# Reading a minibinder interface on holo-[acyl-carrier-protein] synthase

One isoleucine near the start of this target offered a binder both a greasy side chain to cover and a stretch of backbone to hydrogen-bond. It belongs to holo-[acyl-carrier-protein] synthase from Actinomycetota, here paired with an 83-residue helical minibinder. All structures and outcomes below were computed by a structure prediction model, and real binding may differ.

Target sequence: MKVGIDLIEIARVQRVLSRHASFRERVFTDAERTYCDSRRNPAQHYAARFAGKEAIGKALGCGAEWRWREIEIAGRPKPGVRLSGWTQAWGERVGAGQIDLSMTHSRELAAAIAIVADKP

Starting binder: GESEEEKEKLKRKLRAKMYALLKKFEEELEELVKKKDVNAKERMKKLAKMMKVFAKFFDADNPEEMIKLMKEFMKMMKEILNQ

Predicted complex (target, then binder):
């Protein structure tokens, strides 16, 4: 069972979203973008999911950089975690079981914590 | 003035200490979960509350509130790690 914690400044994510049009598509899936863009303050929801992807990548031991879309945080009423591609294969290789995720934010920060269980 | 400069210096020190506490907590939590088959759902509920306190710490504008939130964070760390 492994743990990952990540933090990011919401303002930093907001700046990147406004300055780099492709960032939204490179990092976030269609489902994630649809949800985040529907919120009154999209930046905090994007920031929370970015921190979530980073936390999950840490907990898996592979990181999330360049493969953020392979860690999807989507679904309602509570978002679940879905791995795909190389990241999914890595998870299988290291014996990763259930992934539990919690995301939160305040005015300045988004924060996430992930716990990855071992497969029985 | 100097009082304002001293306040900002203290805030920077408190923020650095809070980041160090979180890093230490992450290391200790990982060690704990490796050794035990823990109830992840119940523990995650407590972790979420603790992380909210962490995030609120960075919203605080005065050192007194920052210290109060840091003490609350440390108390929650102990509760989680002692399970």
């Amino acid at each position: 069972m492994k743990v990952g914690i990540d933090l990011i400044e919401i303002a930093r994510v907001q700046r990147v979203l406004s300055r780099h049009a492709s960032f939204r598509e490179r990092v976030f899936t269609d489902a994630e973008r649809t949800y985040c863009d529907s919120r009154r303050n999209p930046a905090q929801h994007y920031a929370a999911r970015f921190a979530g992807k980073e936390a999950i990548g840490k907990a898996l031991g592979c990181g999330a950089e360049w493969r953020w879309r392979e860690i999807e945080i989507a679904g309602r009423p509570k978002p679940g975690v879905r791995l795909s591609g190389w990241t999914q294969a890595w998870g299988e290789r290291v014996g990763a079981g259930q992934i539990d995720l919690s995301m939160t934010h305040s005015r300045e920060l988004a924060a996430a914590i992930a716990i990855v269980a071992d497969k029985p | 003035g100097e009082s304002e400069e001293e306040k900002e210096k203290l805030k920077r020190k408190l923020r650095a200490k809070m980041y160090a506490l979180l890093k230490k907590f992450e290391e200790e939590l990982e060690e704990l979960v490796k050794k035990k088959d823990v109830n992840a759902k119940e523990r995650m509920k407590k972790l979420a509350k603790m992380m909210k306190v962490f995030a609120k710490f960075f919203d605080a504008d005065n050192p007194e509130e920052m210290i109060k939130l840091m003490k609350e964070f440390m108390k929650m760390m102990k509760e989680i790690l002692n399970q």

That isoleucine, the target's I5, lay in a hydrophobic strand surface with V3, L7, L109, I113 and I115, beside a polar loop around S106. Binder helices 1 and 2 lay across this site. Each trial edited the binder and was compared with the baseline, the best design up to that point.

## The S106 loop and the first strand

Trial 1, D59→Q in helix 2, was predicted to destabilize the complex severely. D59 had hydrogen-bonded to the target's S106 and to the backbone of R107 and E108, an arrangement well suited to a short carboxylate. The longer, neutral glutamine gave no reliable pose, so its contacts could not be read.

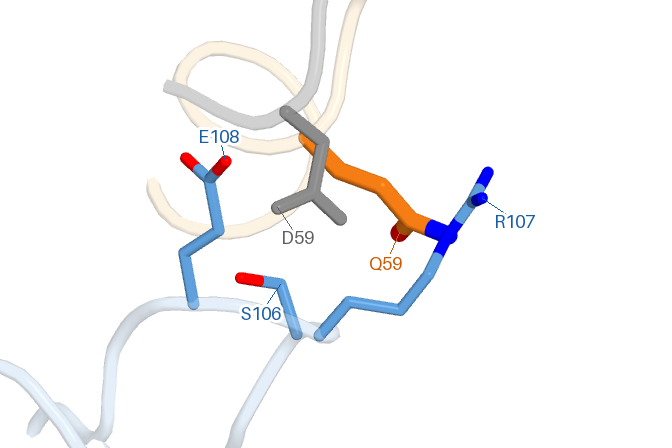
D59→Q beside target S106, R107 and E108, with the old side chain gray, the new one orange and target residues blue. Throughout, dashed lines are the polar contacts of just the one model drawn; the description keeps to bonds found in a majority of the models.

In trial 2, E30→N in helix 1 was predicted to stabilize the complex and entered the baseline. The glutamate had only grazed target M1, K2 and V3. Asparagine packed against V3 and hydrogen-bonded to its backbone, probably because a short amide can pair neatly with an exposed strand edge. Binder M51 also gained contact with target I113.

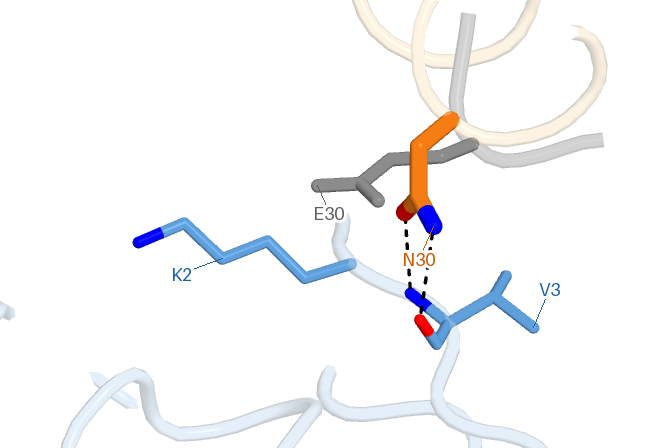
E30→N with target K2 and V3.

Trial 3 made A55→Q in helix 2, and strong destabilization was predicted. Alanine's backbone had hydrogen-bonded to target S106. Glutamine instead bonded to T104 and lay against H105 and S106, while distant binder V38 lost target M1. The larger side chain may have pushed the helix out of place.

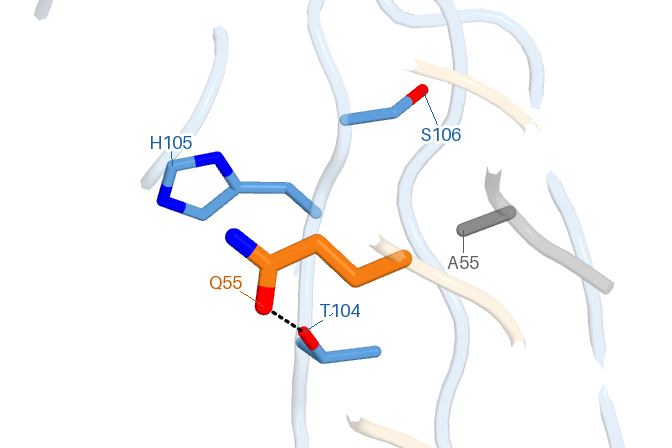
A55→Q with target T104, H105 and S106.

F57→L, the helix 2 edit of trial 4, was predicted to stabilize the complex and was carried forward. Neither side chain touched the target consistently, so any effect was presumably indirect. Binder K11 gained a salt bridge to target E108, and binder F58 reached E9 and E108. Meanwhile binder V38 and D59 stopped packing on target M1 and S106, respectively.

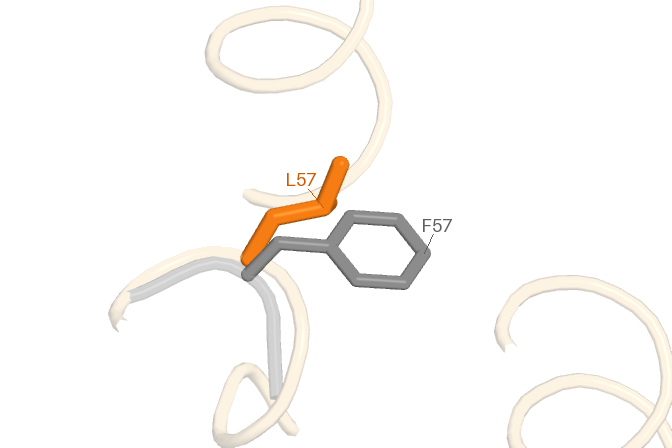
F57→L, with no target residue near enough to draw.

Trial 5 put E26→R into helix 1, which was predicted to destabilize the complex greatly. Glutamate had hydrogen-bonded to the backbone of target I5 and formed a salt bridge with target K58, packing against both. Arginine kept only the packing on I5. Reversing the charge beside a lysine likely turned attraction into repulsion.

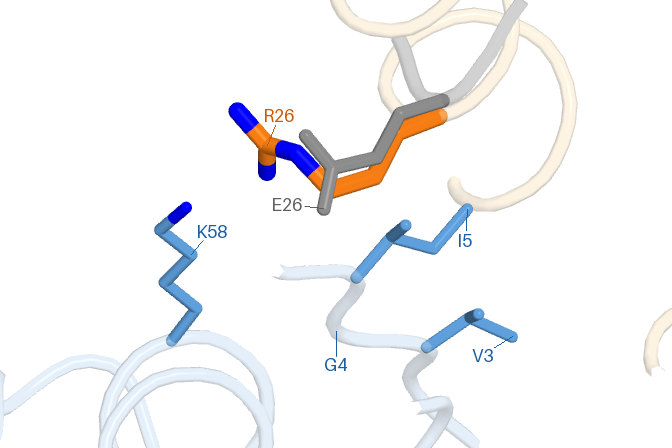
E26→R with target V3, G4, I5 and K58.

Trial 6 combined V38→L in the binder's loop with D59→S, and the pair was predicted to be strongly destabilizing. Position 38 just brushed target M1 either way. Serine kept several hydrogen bonds and removed a negative charge near target E108, but lost the side-chain bond to R107's backbone and the packing on R107 and E108. Binder K11's salt bridge also disappeared. Trial 1 makes D59→S the likelier cause, though neither edit was tested alone.

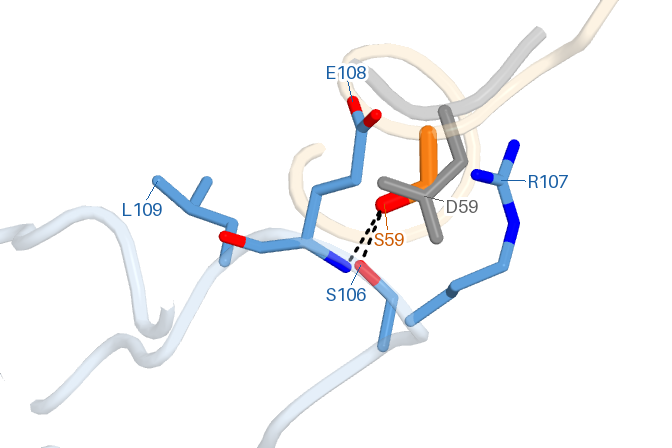
D59→S with target S106, R107, E108 and L109.

## Along helix 2 and around E9

For A40→R in trial 7, the predicted stability was essentially unchanged, and the baseline stood. Alanine, early in helix 2, had packed on target M1. Arginine added I115, A117 and a salt bridge to D100. Immobilizing a flexible side chain and stripping away its water may have cost as much as these contacts repaid.

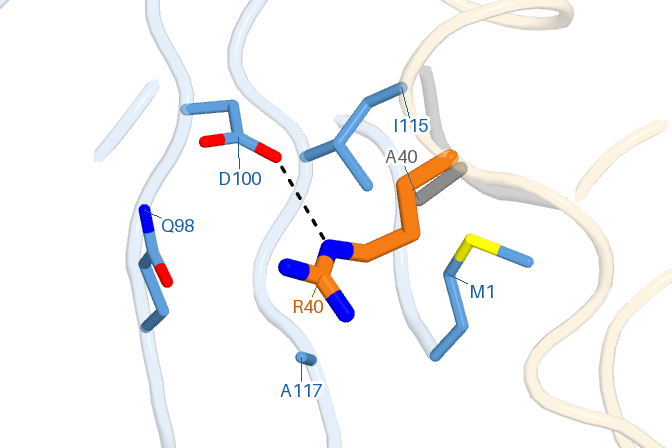
A40→R with target M1, Q98, D100, I115 and A117.

Trial 8, A48→K in the middle of helix 2, was predicted to destabilize the complex. Alanine had sat lightly against target S102 and I113. Lysine packed on S102 but found no acidic partner, so its bulk and charge were plausibly a burden beside the hydrophobic surface.

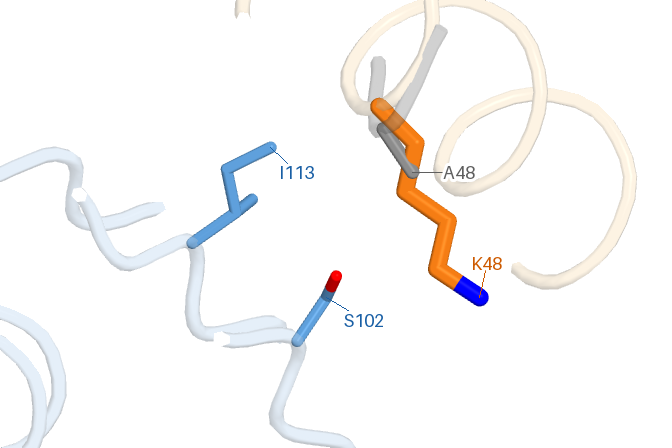
A48→K with target S102 and I113.

With A55→S in trial 9, the model predicted a large destabilization. In this baseline alanine only skimmed target S106 and L109, whereas serine made a backbone hydrogen bond to S106. The contacts did not explain the loss. Together with trial 3, it suggested a spot that tolerates little extra size or polarity.

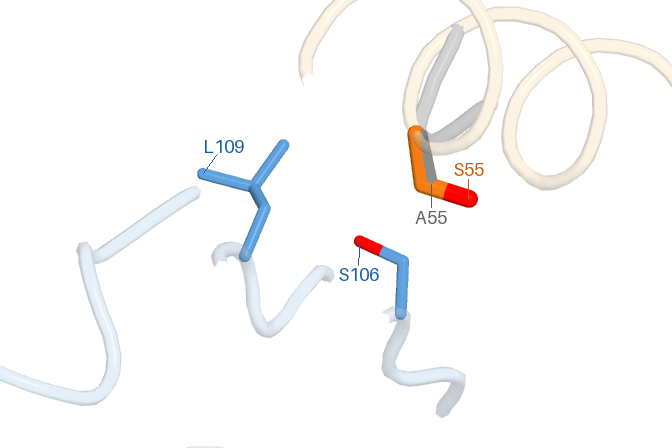
A55→S with target S106 and L109.

Trial 10 paired Y19→R in helix 1 with F58→W in helix 2. Together they were predicted to stabilize the complex, and both joined the baseline. Arginine largely gave up tyrosine's packing on target L7. Tryptophan kept phenylalanine's contacts with target E9 and L109 but not E108. Binder D37 gained target M1, and binder D59's backbone lost its hydrogen bond to R107. The broader ring might cover L109 better, or arginine might suit the acidic neighborhood, but the trial could not separate the two.

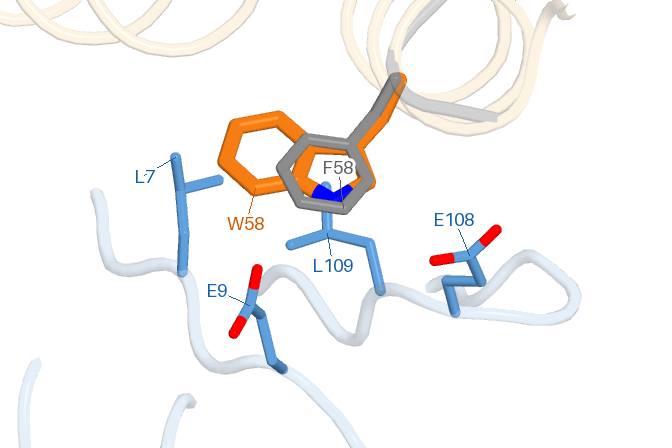
F58→W with target L7, E9, E108 and L109.

Trial 11 repeated A40→R on this baseline, with no appreciable change in predicted stability. Alanine had been at the fringe of target M1 and I115. Arginine packed on both and on A117, bridged to D100 and hydrogen-bonded to Q98. Again the extra contacts brought no evident benefit, and alanine stayed.

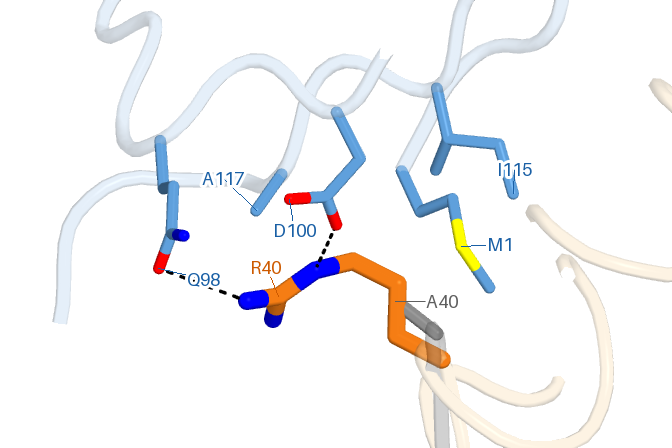
A40→R with target M1, Q98, D100, I115 and A117.

## Helix 1 and the hydrophobic center

N30→W, in trial 12, was predicted to destabilize the complex. Tryptophan rested on target K2, giving up asparagine's packing and backbone hydrogen bond at V3, and binder M44 lost target L101. As with the original glutamate, the missing bond to V3 offered a likely explanation.

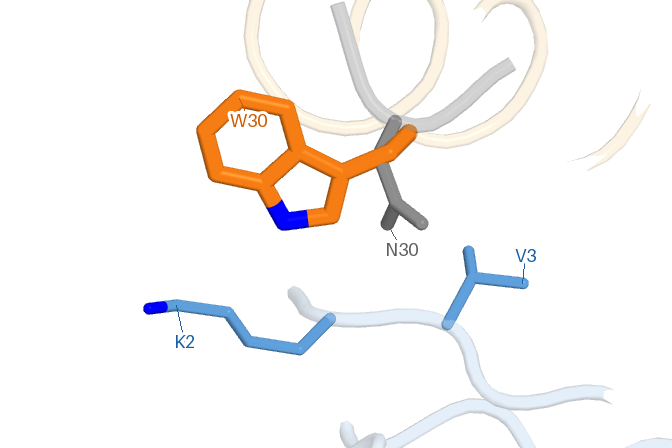
N30→W with target K2 and V3.

Trial 13, R15→K in helix 1, was predicted to be neutral and was not kept. Both side chains formed salt bridges with target E9 and E108, suggesting that either positive group would serve. Binder W58 gained a hydrogen bond to E9, while binder D37 left target M1.

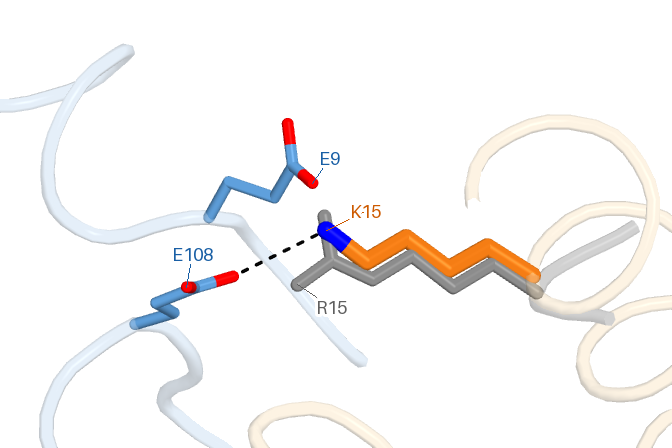
R15→K with target E9 and E108.

In trial 14, M51→I in helix 2 left predicted stability about level, so methionine remained. Isoleucine kept target I113 and traded I5 for A111. Binder V38, R43 and K52 picked up target M1, I115 and T104, respectively, and binder D37 lost M1. This greasy patch apparently accepted either hydrophobic shape.

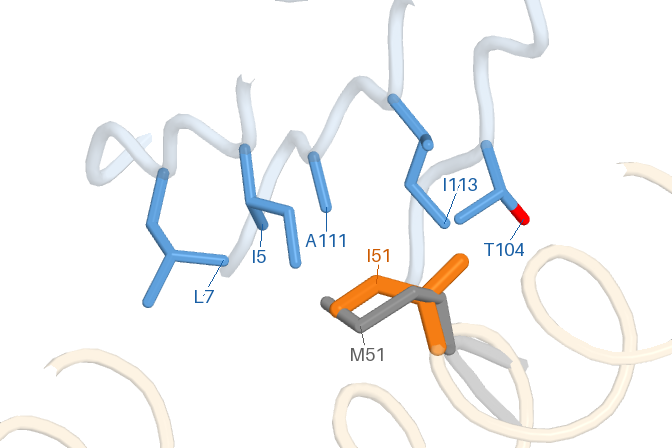
M51→I with target I5, L7, T104, A111 and I113.

Trial 15 applied E26→K and A40→N, together predicted to destabilize the complex sharply. Lysine abandoned target I5 and K58 for a salt bridge to D6 and packing on L7. Asparagine, like alanine, hardly touched target M1, and binder D37 lost its contact there. The charge reversal was the likelier cause, given trial 5, but the edits were not separated.

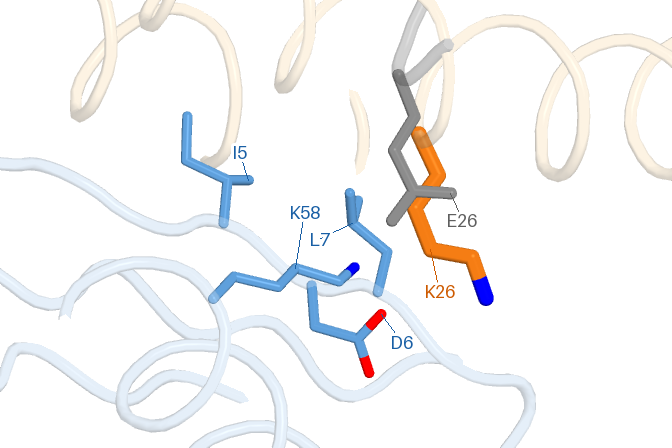
E26→K with target I5, D6, L7 and K58, the old binder overlaid on the new pose.

L47→M in helix 2, trial 16, was predicted neither to stabilize nor to destabilize the complex, and leucine stayed. Methionine extended leucine's contact with target I113 to include V3 and I5. However, binder M51 lost I5 and binder D37 lost M1, so packing seemed redistributed rather than improved.

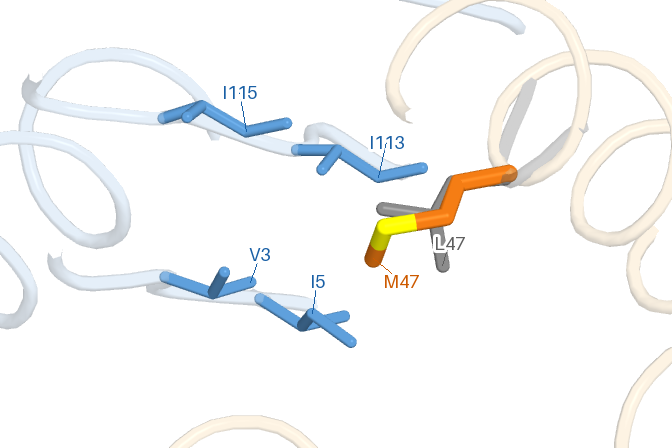
L47→M with target V3, I5, I113 and I115.

## The whole interface

The best design was the baseline from trial 10, carrying Y19→R, E30→N, F57→L and F58→W. Its complex was predicted to be far more stable than the starting one, with a confidently modelled interface.

Final binder: GESEEEKEKLKRKLRAKMRALLKKFEEELNELVKKKDVNAKERMKKLAKMMKVFAKLWDADNPEEMIKLMKEFMKMMKEILNQ

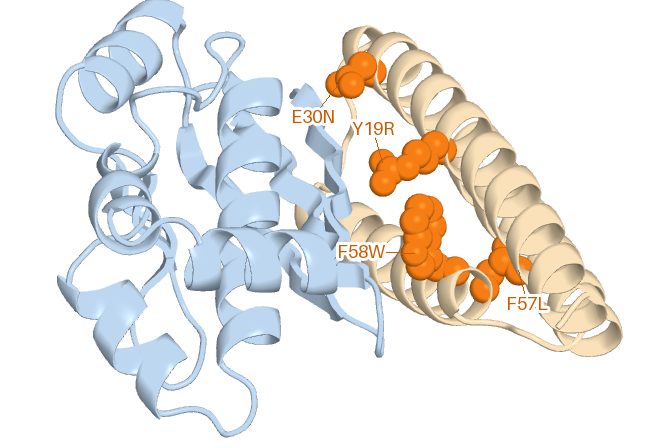
The final complex, with the target pale blue, the binder pale orange and side chains that differ from the start as orange spheres.

The predictions favored a hydrophobic center held by precise polar contacts. Binder L22, F25, L29, V33, M44, L47, M51, F54 and W58 covered the target's nonpolar surface, and similar hydrophobic side chains were interchangeable at 47 and 51. The polar positions were stricter: glutamate at 26 for the target's I5 backbone and K58, asparagine at 30 for the V3 backbone, and aspartate at 59 for the loop from S106 to E108. Positive side chains at 11 and 15 complemented the acidic patch of target E9 and E108.

The predictions also favored keeping alanine at 48 and 55. They argued against lysine at 48, polar replacements at 55, positive charge at 26, a bulky ring at 30 and replacing D59. Extra contacts from arginine at 40 offered no predicted gain.